# A nanobody against a Rhizobium metal-sulfur cluster enzyme

The binder covers a patch of loops, helices and a short strand on a putative metal-sulfur cluster biosynthetic enzyme from an unclassified Rhizobium. This surface mixes acidic side chains with prolines and other nonpolar groups.

Target, possibly one domain of the enzyme: MCGPSLTRDAVLDALREIEDPEVATSIVDLGLIYDISISEDGFVIVEMTTTTRFCPASGFLTEAVKIRLEALEQVSKAQVRLVYDPPWSPDMAQLFSF

Starting nanobody: QVQLVESGGGLVQAGGSLRLSCAASGFTDSIQEMYWYRQAPGKEREWVAAIGAKSGRTRYADSVKGRFTISRDNAKNTVYLQMNSLKPEDTAVYYCNVMKRYSTGLMKPYWGQGTQVTVSA

The predicted pose of the binder on its target:
Amino acid sequence: MCGPSLTRDAVLDALREIEDPEVATSIVDLGLIYDISISEDGFVIVEMTTTTRFCPASGFLTEAVKIRLEALEQVSKAQVRLVYDPPWSPDMAQLFSF
Amino acid sequence: QVQLVESGGGLVQAGGSLRLSCAASGFTDSIQEMYWYRQAPGKEREWVAAIGAKSGRTRYADSVKGRFTISRDNAKNTVYLQMNSLKPEDTAVYYCNVMKRYSTGLMKPYWGQGTQVTVSA
Repeated sequence: MCGPSLTRDAVLDALREIEDPEVATSIVDLGLIYDISISEDGFVIVEMTTTTRFCPASGFLTEAVKIRLEALEQVSKAQVRLVYDPPWSPDMAQLFSF
Repeated sequence: QVQLVESGGGLVQAGGSLRLSCAASGFTDSIQEMYWYRQAPGKEREWVAAIGAKSGRTRYADSVKGRFTISRDNAKNTVYLQMNSLKPEDTAVYYCNVMKRYSTGLMKPYWGQGTQVTVSA
């Protein structure tokens, strides 16, 4: 029996470990993850944004996301798409846990 | 499942006013963020105004500050854009954007189909 199928929640849990280097807060808790797409063969596409449009850390963040997801046993390949529509705002971060 | 219904667009003379509405439905949790964007032909979509669902905090692009007012009706889950002193430069398709935060932390944007605003000289 193969293990449990890969879910959007499992992907988000893995991504929660990654912190934005300028804010020192999980990219998930900051509201930077806009969409996750998982195919039957384990191809994962993450649409994410950054806190600023010209963030110099964007390459670091997208590579960290790709590496983290490709370390998951059920992921065959990960692709990260940077999107800025809508642009991120501090209201997306929510300062308190929910 | 989230459905956005925009209305209120039309043709108006410069100096006139229009009120846009965006009714959000098809969700069980409160909407986190509400925005208006616009896109003129051949240009990139640009942000116009934002209102926080909890805070009620409003923000405006410089080009519309003082002329446009964003507001919401929590009982109807509807966001409004009152557009006064309209200029030909305001001609665009206006889009409602709603941000929904899921309990998992996903922050998913939803977009309406847009409503055309045309301001004649």

Numbering runs sequentially along each chain, without an antibody scheme. All structures are computed, and every verdict on binding comes from a predicted interface rather than a measurement. Each mutant carries one or more replacements in the nanobody and is compared with the baseline, the best design so far.

## CDR3 and the edge of CDR1

Q: What does P109E do in CDR3?

A: The predicted effect is strongly negative. Proline lies against the target's Y34 and P86, whereas the mutant has no reliable pose. Glutamate probably suits that largely nonpolar contact poorly, and it also frees the backbone.

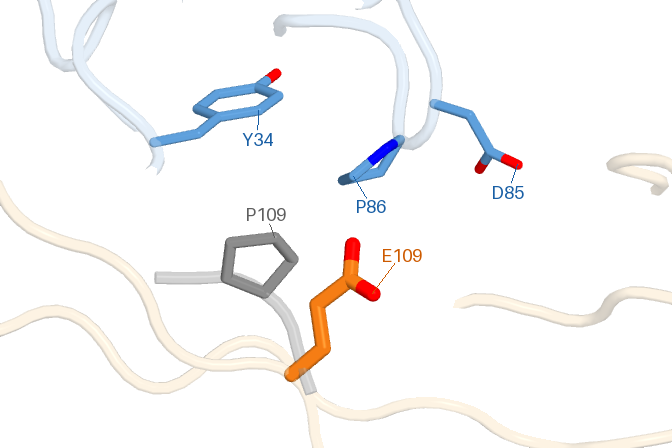
P109E near target Y34, D85 and P86, with the old side chain gray, the new one orange and target residues blue. Only one of the repeated predictions is pictured each time, with dashes for its possible hydrogen bonds; the text counts only contacts that most of the models share.

Q: How does L106Q fare in the same loop?

A: It has a large negative predicted effect. Leucine rests on the target's I33, Y34 and D35. With glutamine the binder cannot be placed confidently, suggesting that this contact needs a hydrophobic side chain.

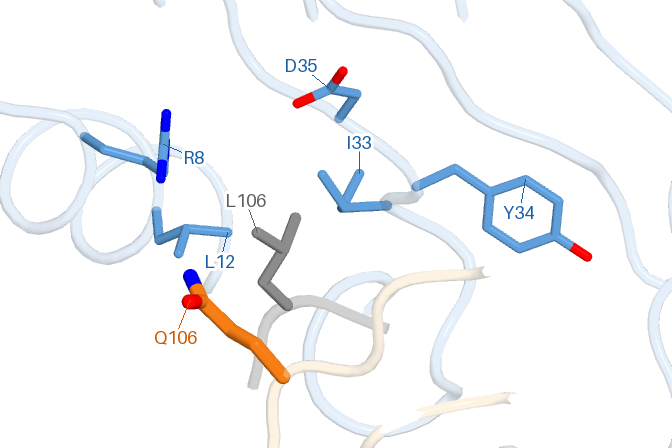
L106Q laid onto the baseline pose, near target I33, Y34 and D35.

Q: What about E33I in CDR1 together with M107G in CDR3?

A: The pair's predicted effect is sharply negative, and the pose becomes uncertain. Binder E33 sits close to the like-charged target D91. Binder M107 touches target G31 and M92 and makes a backbone hydrogen bond with target I33. Glycine removes that side-chain packing, but neither replacement can be blamed alone.

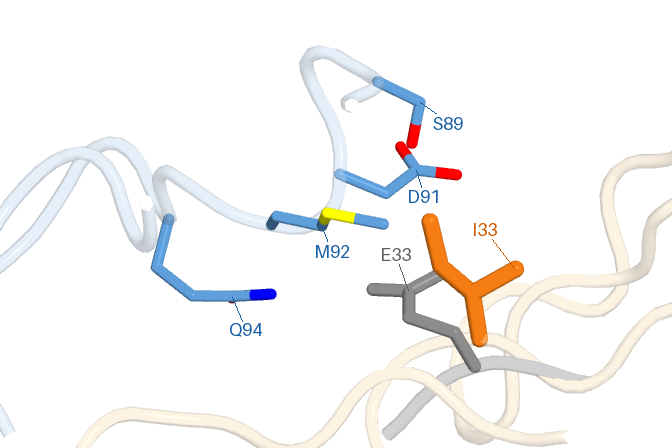
E33I laid onto the baseline pose, near target S89, D91 and M92.

Q: What follows from reversing a CDR3 charge with R101E?

A: The predicted effect is negative. Arginine hydrogen-bonds to the backbone of target M92 and leans on target Q94. The mutant finds no dependable pose, perhaps because glutamate cannot donate a hydrogen bond to a carbonyl.

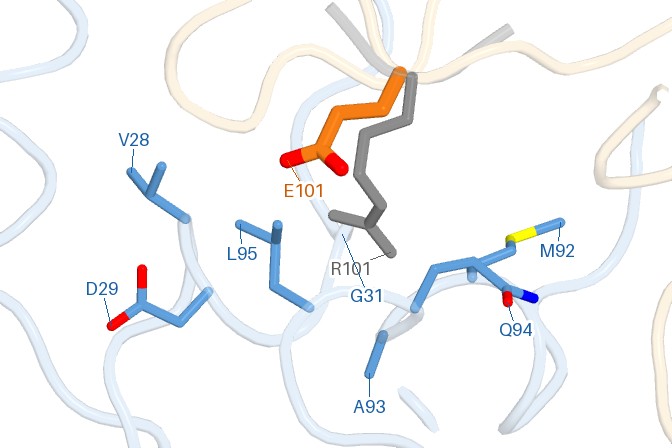
R101E near target D29, M92 and Q94.

## The CDR3 tip and its stem

Q: How do E33A and T104N work together?

A: Their predicted effect is positive, and this mutant becomes the baseline. Binder A33 only grazes target S89, and the like-charge pairing with target D91 is gone. At the CDR3 tip, N104 keeps threonine's backbone hydrogen bond to target R16, while adding a hydrogen bond to target D9 and packing on target L12. Binder R101 also reaches the backbone of target D29. Either replacement, or both, could explain the gain.

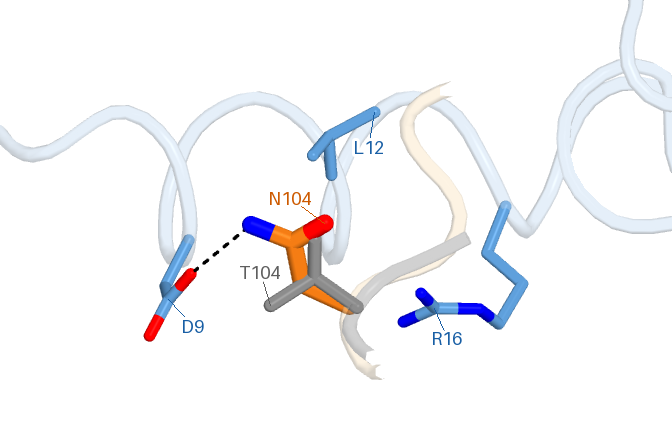
T104N near target D9, L12 and R16.

Q: What happens next door, with G105N?

A: Here the predicted effect is strongly negative, with no clear pose. Glycine merely brushes the target's R16 and V28, so contacts explain little. The turn may need glycine's small size or backbone freedom.

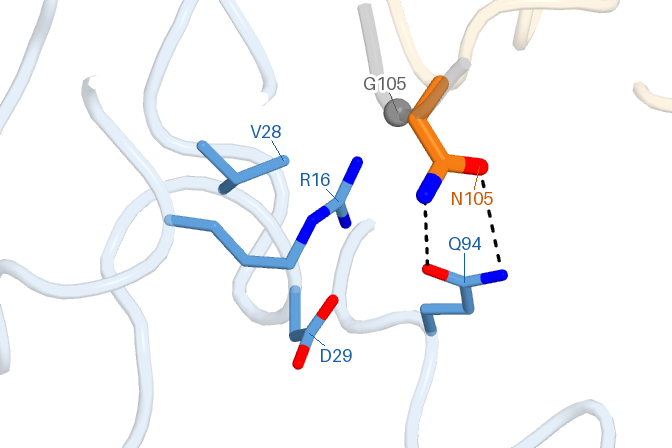
G105N near target R16, V28 and D29.

Q: And a hydrophobic replacement in the stem, P109I?

A: A large negative effect is predicted. Proline's contact with target Y34 gives way to an unreliable pose. Since isoleucine fares badly as glutamate does, nonpolar character alone seems insufficient.

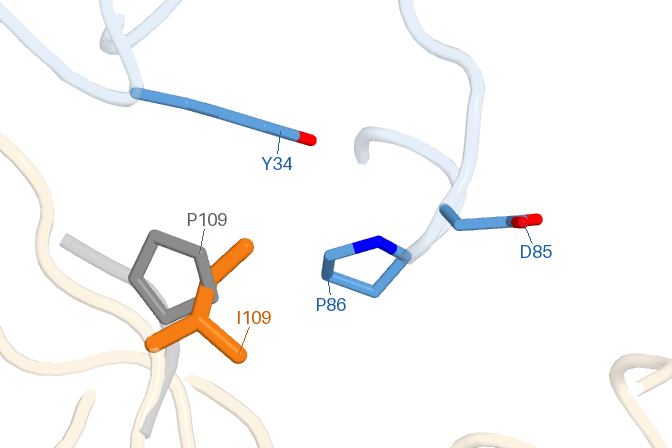
P109I near target Y34, D85 and P86.

## CDR2 and the CDR3 tip

Q: What comes of exchanging one basic residue for another, K54R in CDR2?

A: The predicted effect is positive, giving a new baseline. Lysine has no lasting target contact. Arginine hydrogen-bonds to the backbone of target D91 and A93, packs on target D91 and L95, and bonds to D91 through its own backbone. Binder A53 and S55 gain backbone bonds to D91 too, and binder Q32 meets target M92. Arginine's broad guanidinium group, with several hydrogen-bond donors, plausibly anchors the loop.

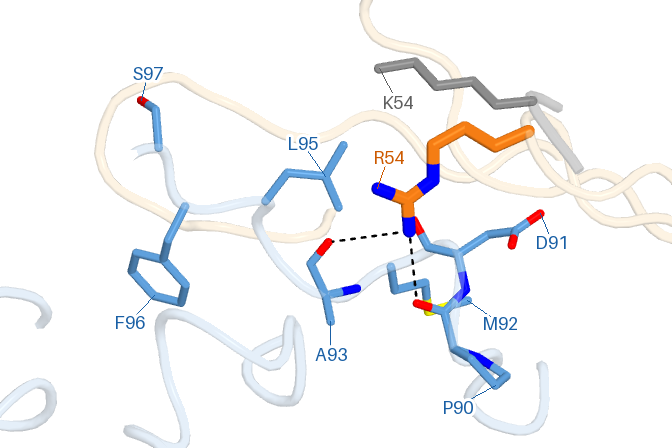
K54R near target D91, A93 and L95.

Q: What if R54Q is combined with L106F?

A: Together they have a strongly negative predicted effect and leave the pose unresolved. Arginine's hold on target D91 and A93 and leucine's fit against target I33 and D35 are both disturbed. Glutamine may be too short, or phenylalanine too bulky; this mutant cannot separate the two.

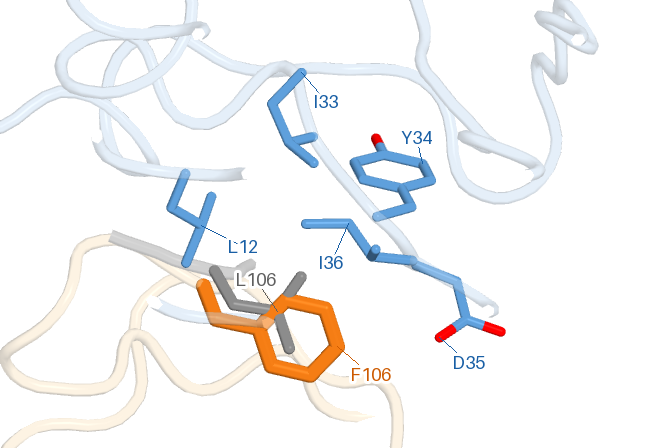
L106F near target I33, Y34 and D35.

Q: How does the tip respond to N104V?

A: The predicted effect is negative and large, and no convincing pose emerges. Asparagine contacts the target's D9, L12 and R16. Valine, unlike asparagine or the original threonine, has no polar side-chain group, which may matter beside D9.

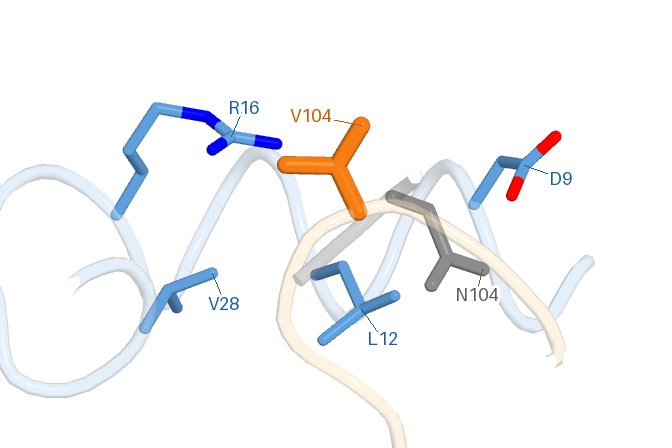
N104V near target D9, L12 and R16.

## Around the target's P86 to M92 stretch

Q: What does Y35E do on the binder's CDR1 side?

A: Its predicted effect is strongly negative. Tyrosine covers target P86, P87 and M92 and hydrogen-bonds to the P87 backbone, while glutamate hardly reaches them. Binder Y37 loses target D85, and binder Q32 loses target M92. Some contacts form elsewhere, but apparently they cannot replace an aromatic ring against the prolines.

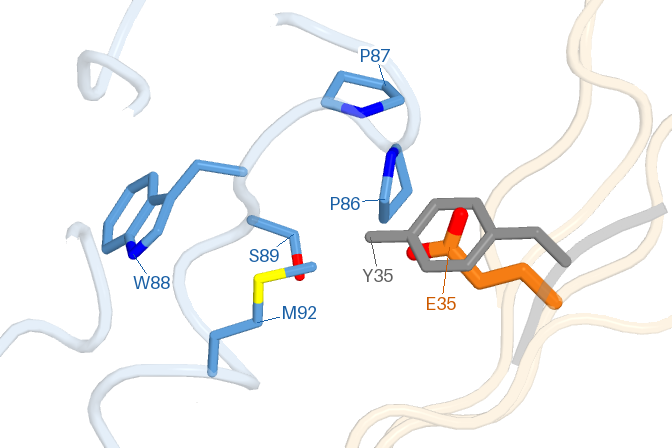
Y35E near target P86, P87 and M92.

Q: What about a larger hydrophobic group, M107W?

A: Prediction shows a large negative effect. Methionine fits against target G31, Y34 and M92, with its backbone bonded to target I33. Tryptophan yields no trustworthy pose, possibly because its rigid rings cannot follow the same contour.

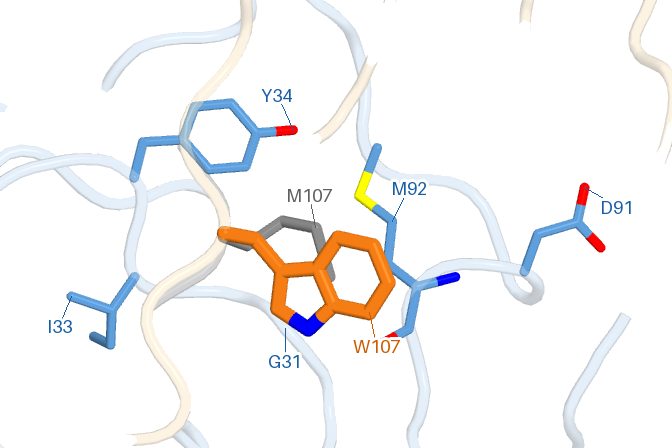
M107W near target G31, I33, Y34 and M92.

Q: What does Q32R bring to CDR1?

A: It brings a positive predicted effect and is carried into the baseline. Glutamine only packs on target M92. Arginine packs on target D91 and M92 and hydrogen-bonds to the backbone of both, and of A93. Binder R101 gains a bond to the target's V28 backbone, though binder R54 stops packing on D91. Exposed carbonyls here seem well matched to arginine.

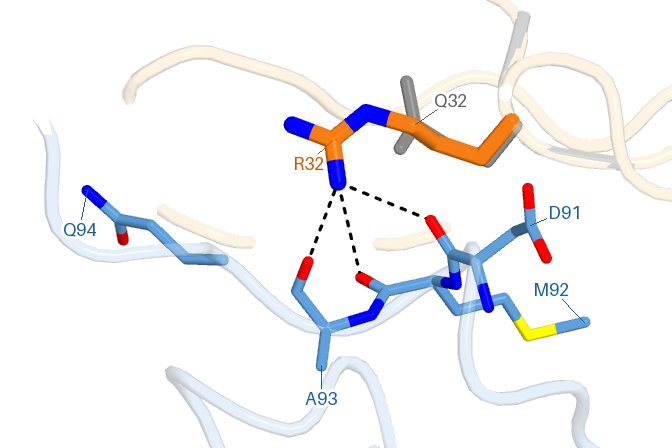
Q32R near target D91, M92 and A93.

Q: How does an aromatic ring fare in the CDR3 stem, as P109F?

A: The predicted effect is heavily negative. Proline touches target Y34, but with phenylalanine the placement is uncertain. Acidic, branched and aromatic replacements all do poorly, pointing to proline's compact shape or its restraint on the backbone.

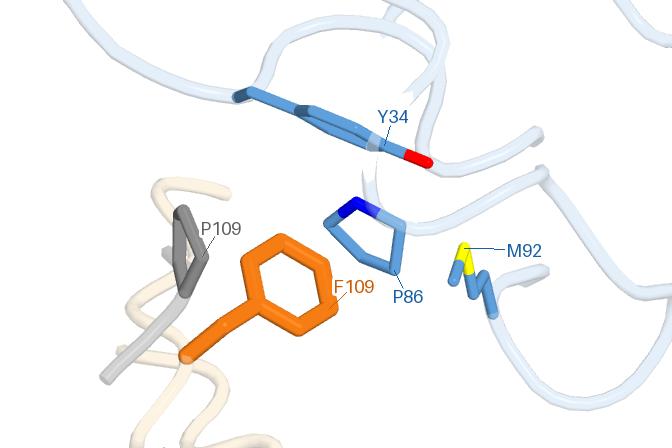
P109F near target Y34, P86 and M92.

Q: What happens when R54G removes a CDR2 side chain?

A: A strongly negative effect is predicted. Arginine's bonds to target D91 and A93 vanish, glycine makes no stable contact, and the binder shifts. Binder R32 loses its backbone-directed bonds to target D91 and M92. Binder R59 gains a salt bridge with D91, yet that evidently does not compensate, supporting an anchoring role for R54.

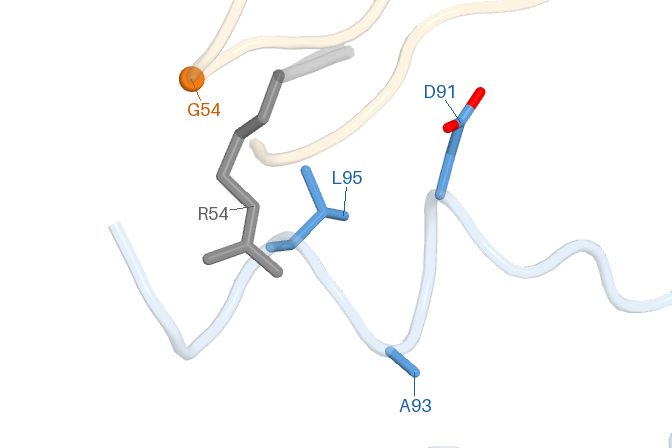
R54G near target D91, A93 and L95.

Q: What does N97Y do at the base of CDR3?

A: The predicted effect is markedly negative. Both residues pack on target P86. Binder W47, R54 and R59 gain contacts, while binder P109 loses target Y34. These changes do not clearly explain so large a drop, though the ring may crowd the CDR3 stem.

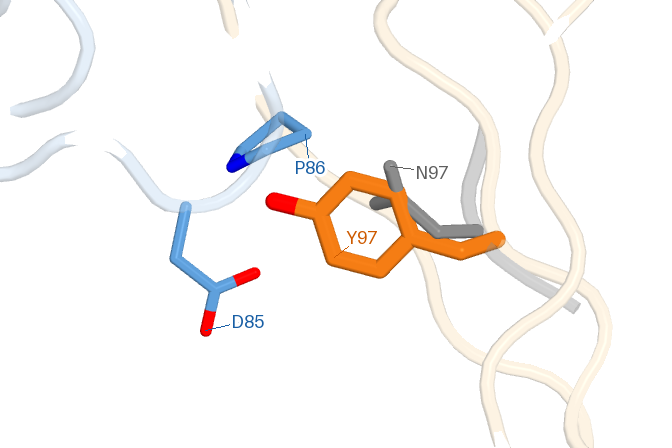
N97Y near target D85 and P86.

## The whole interface

The best design carries Q32R, E33A, K54R and T104N. Its modelled interface is confident, and the combined predicted effect relative to the start is strongly positive.

Final nanobody: QVQLVESGGGLVQAGGSLRLSCAASGFTDSIRAMYWYRQAPGKEREWVAAIGARSGRTRYADSVKGRFTISRDNAKNTVYLQMNSLKPEDTAVYYCNVMKRYSNGLMKPYWGQGTQVTVSA

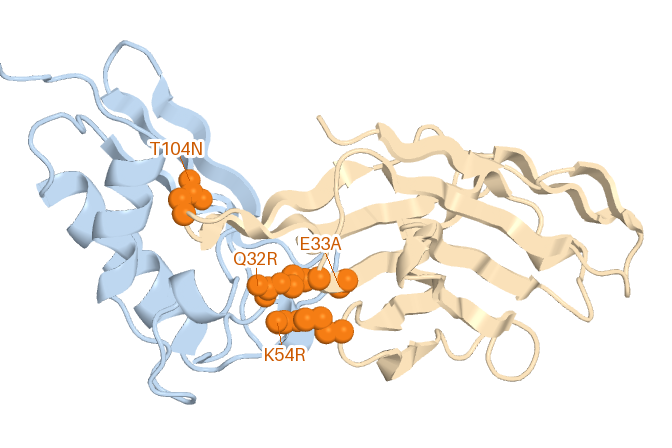
The final complex, with the target pale blue, the binder pale orange and side chains that differ from the start as orange spheres.

The predictions favor arginines at binder positions 32, 54 and 101, donating hydrogen bonds to the target's backbone around D91 to A93 and, for R101, at V28 and D29. They favor binder Y35 over the target's P86 and P87, with a small residue such as N97 alongside. Along the target's I33 to D35 stretch, they favor the binder's hydrophobic L106, flexible M107 and compact P109. Binder K108 forms a modelled salt bridge with target D35 but is never varied. At the tip, polar N104 facing target D9 and glycine at binder position 105 are preferred.

The predictions argue against acidic residues at binder positions 35, 101 and 109, bulky rings at 97, 107 and 109, and removing the side chain at 54. Avoiding an acid at binder position 33, beside target D91, is plausible but never tested alone.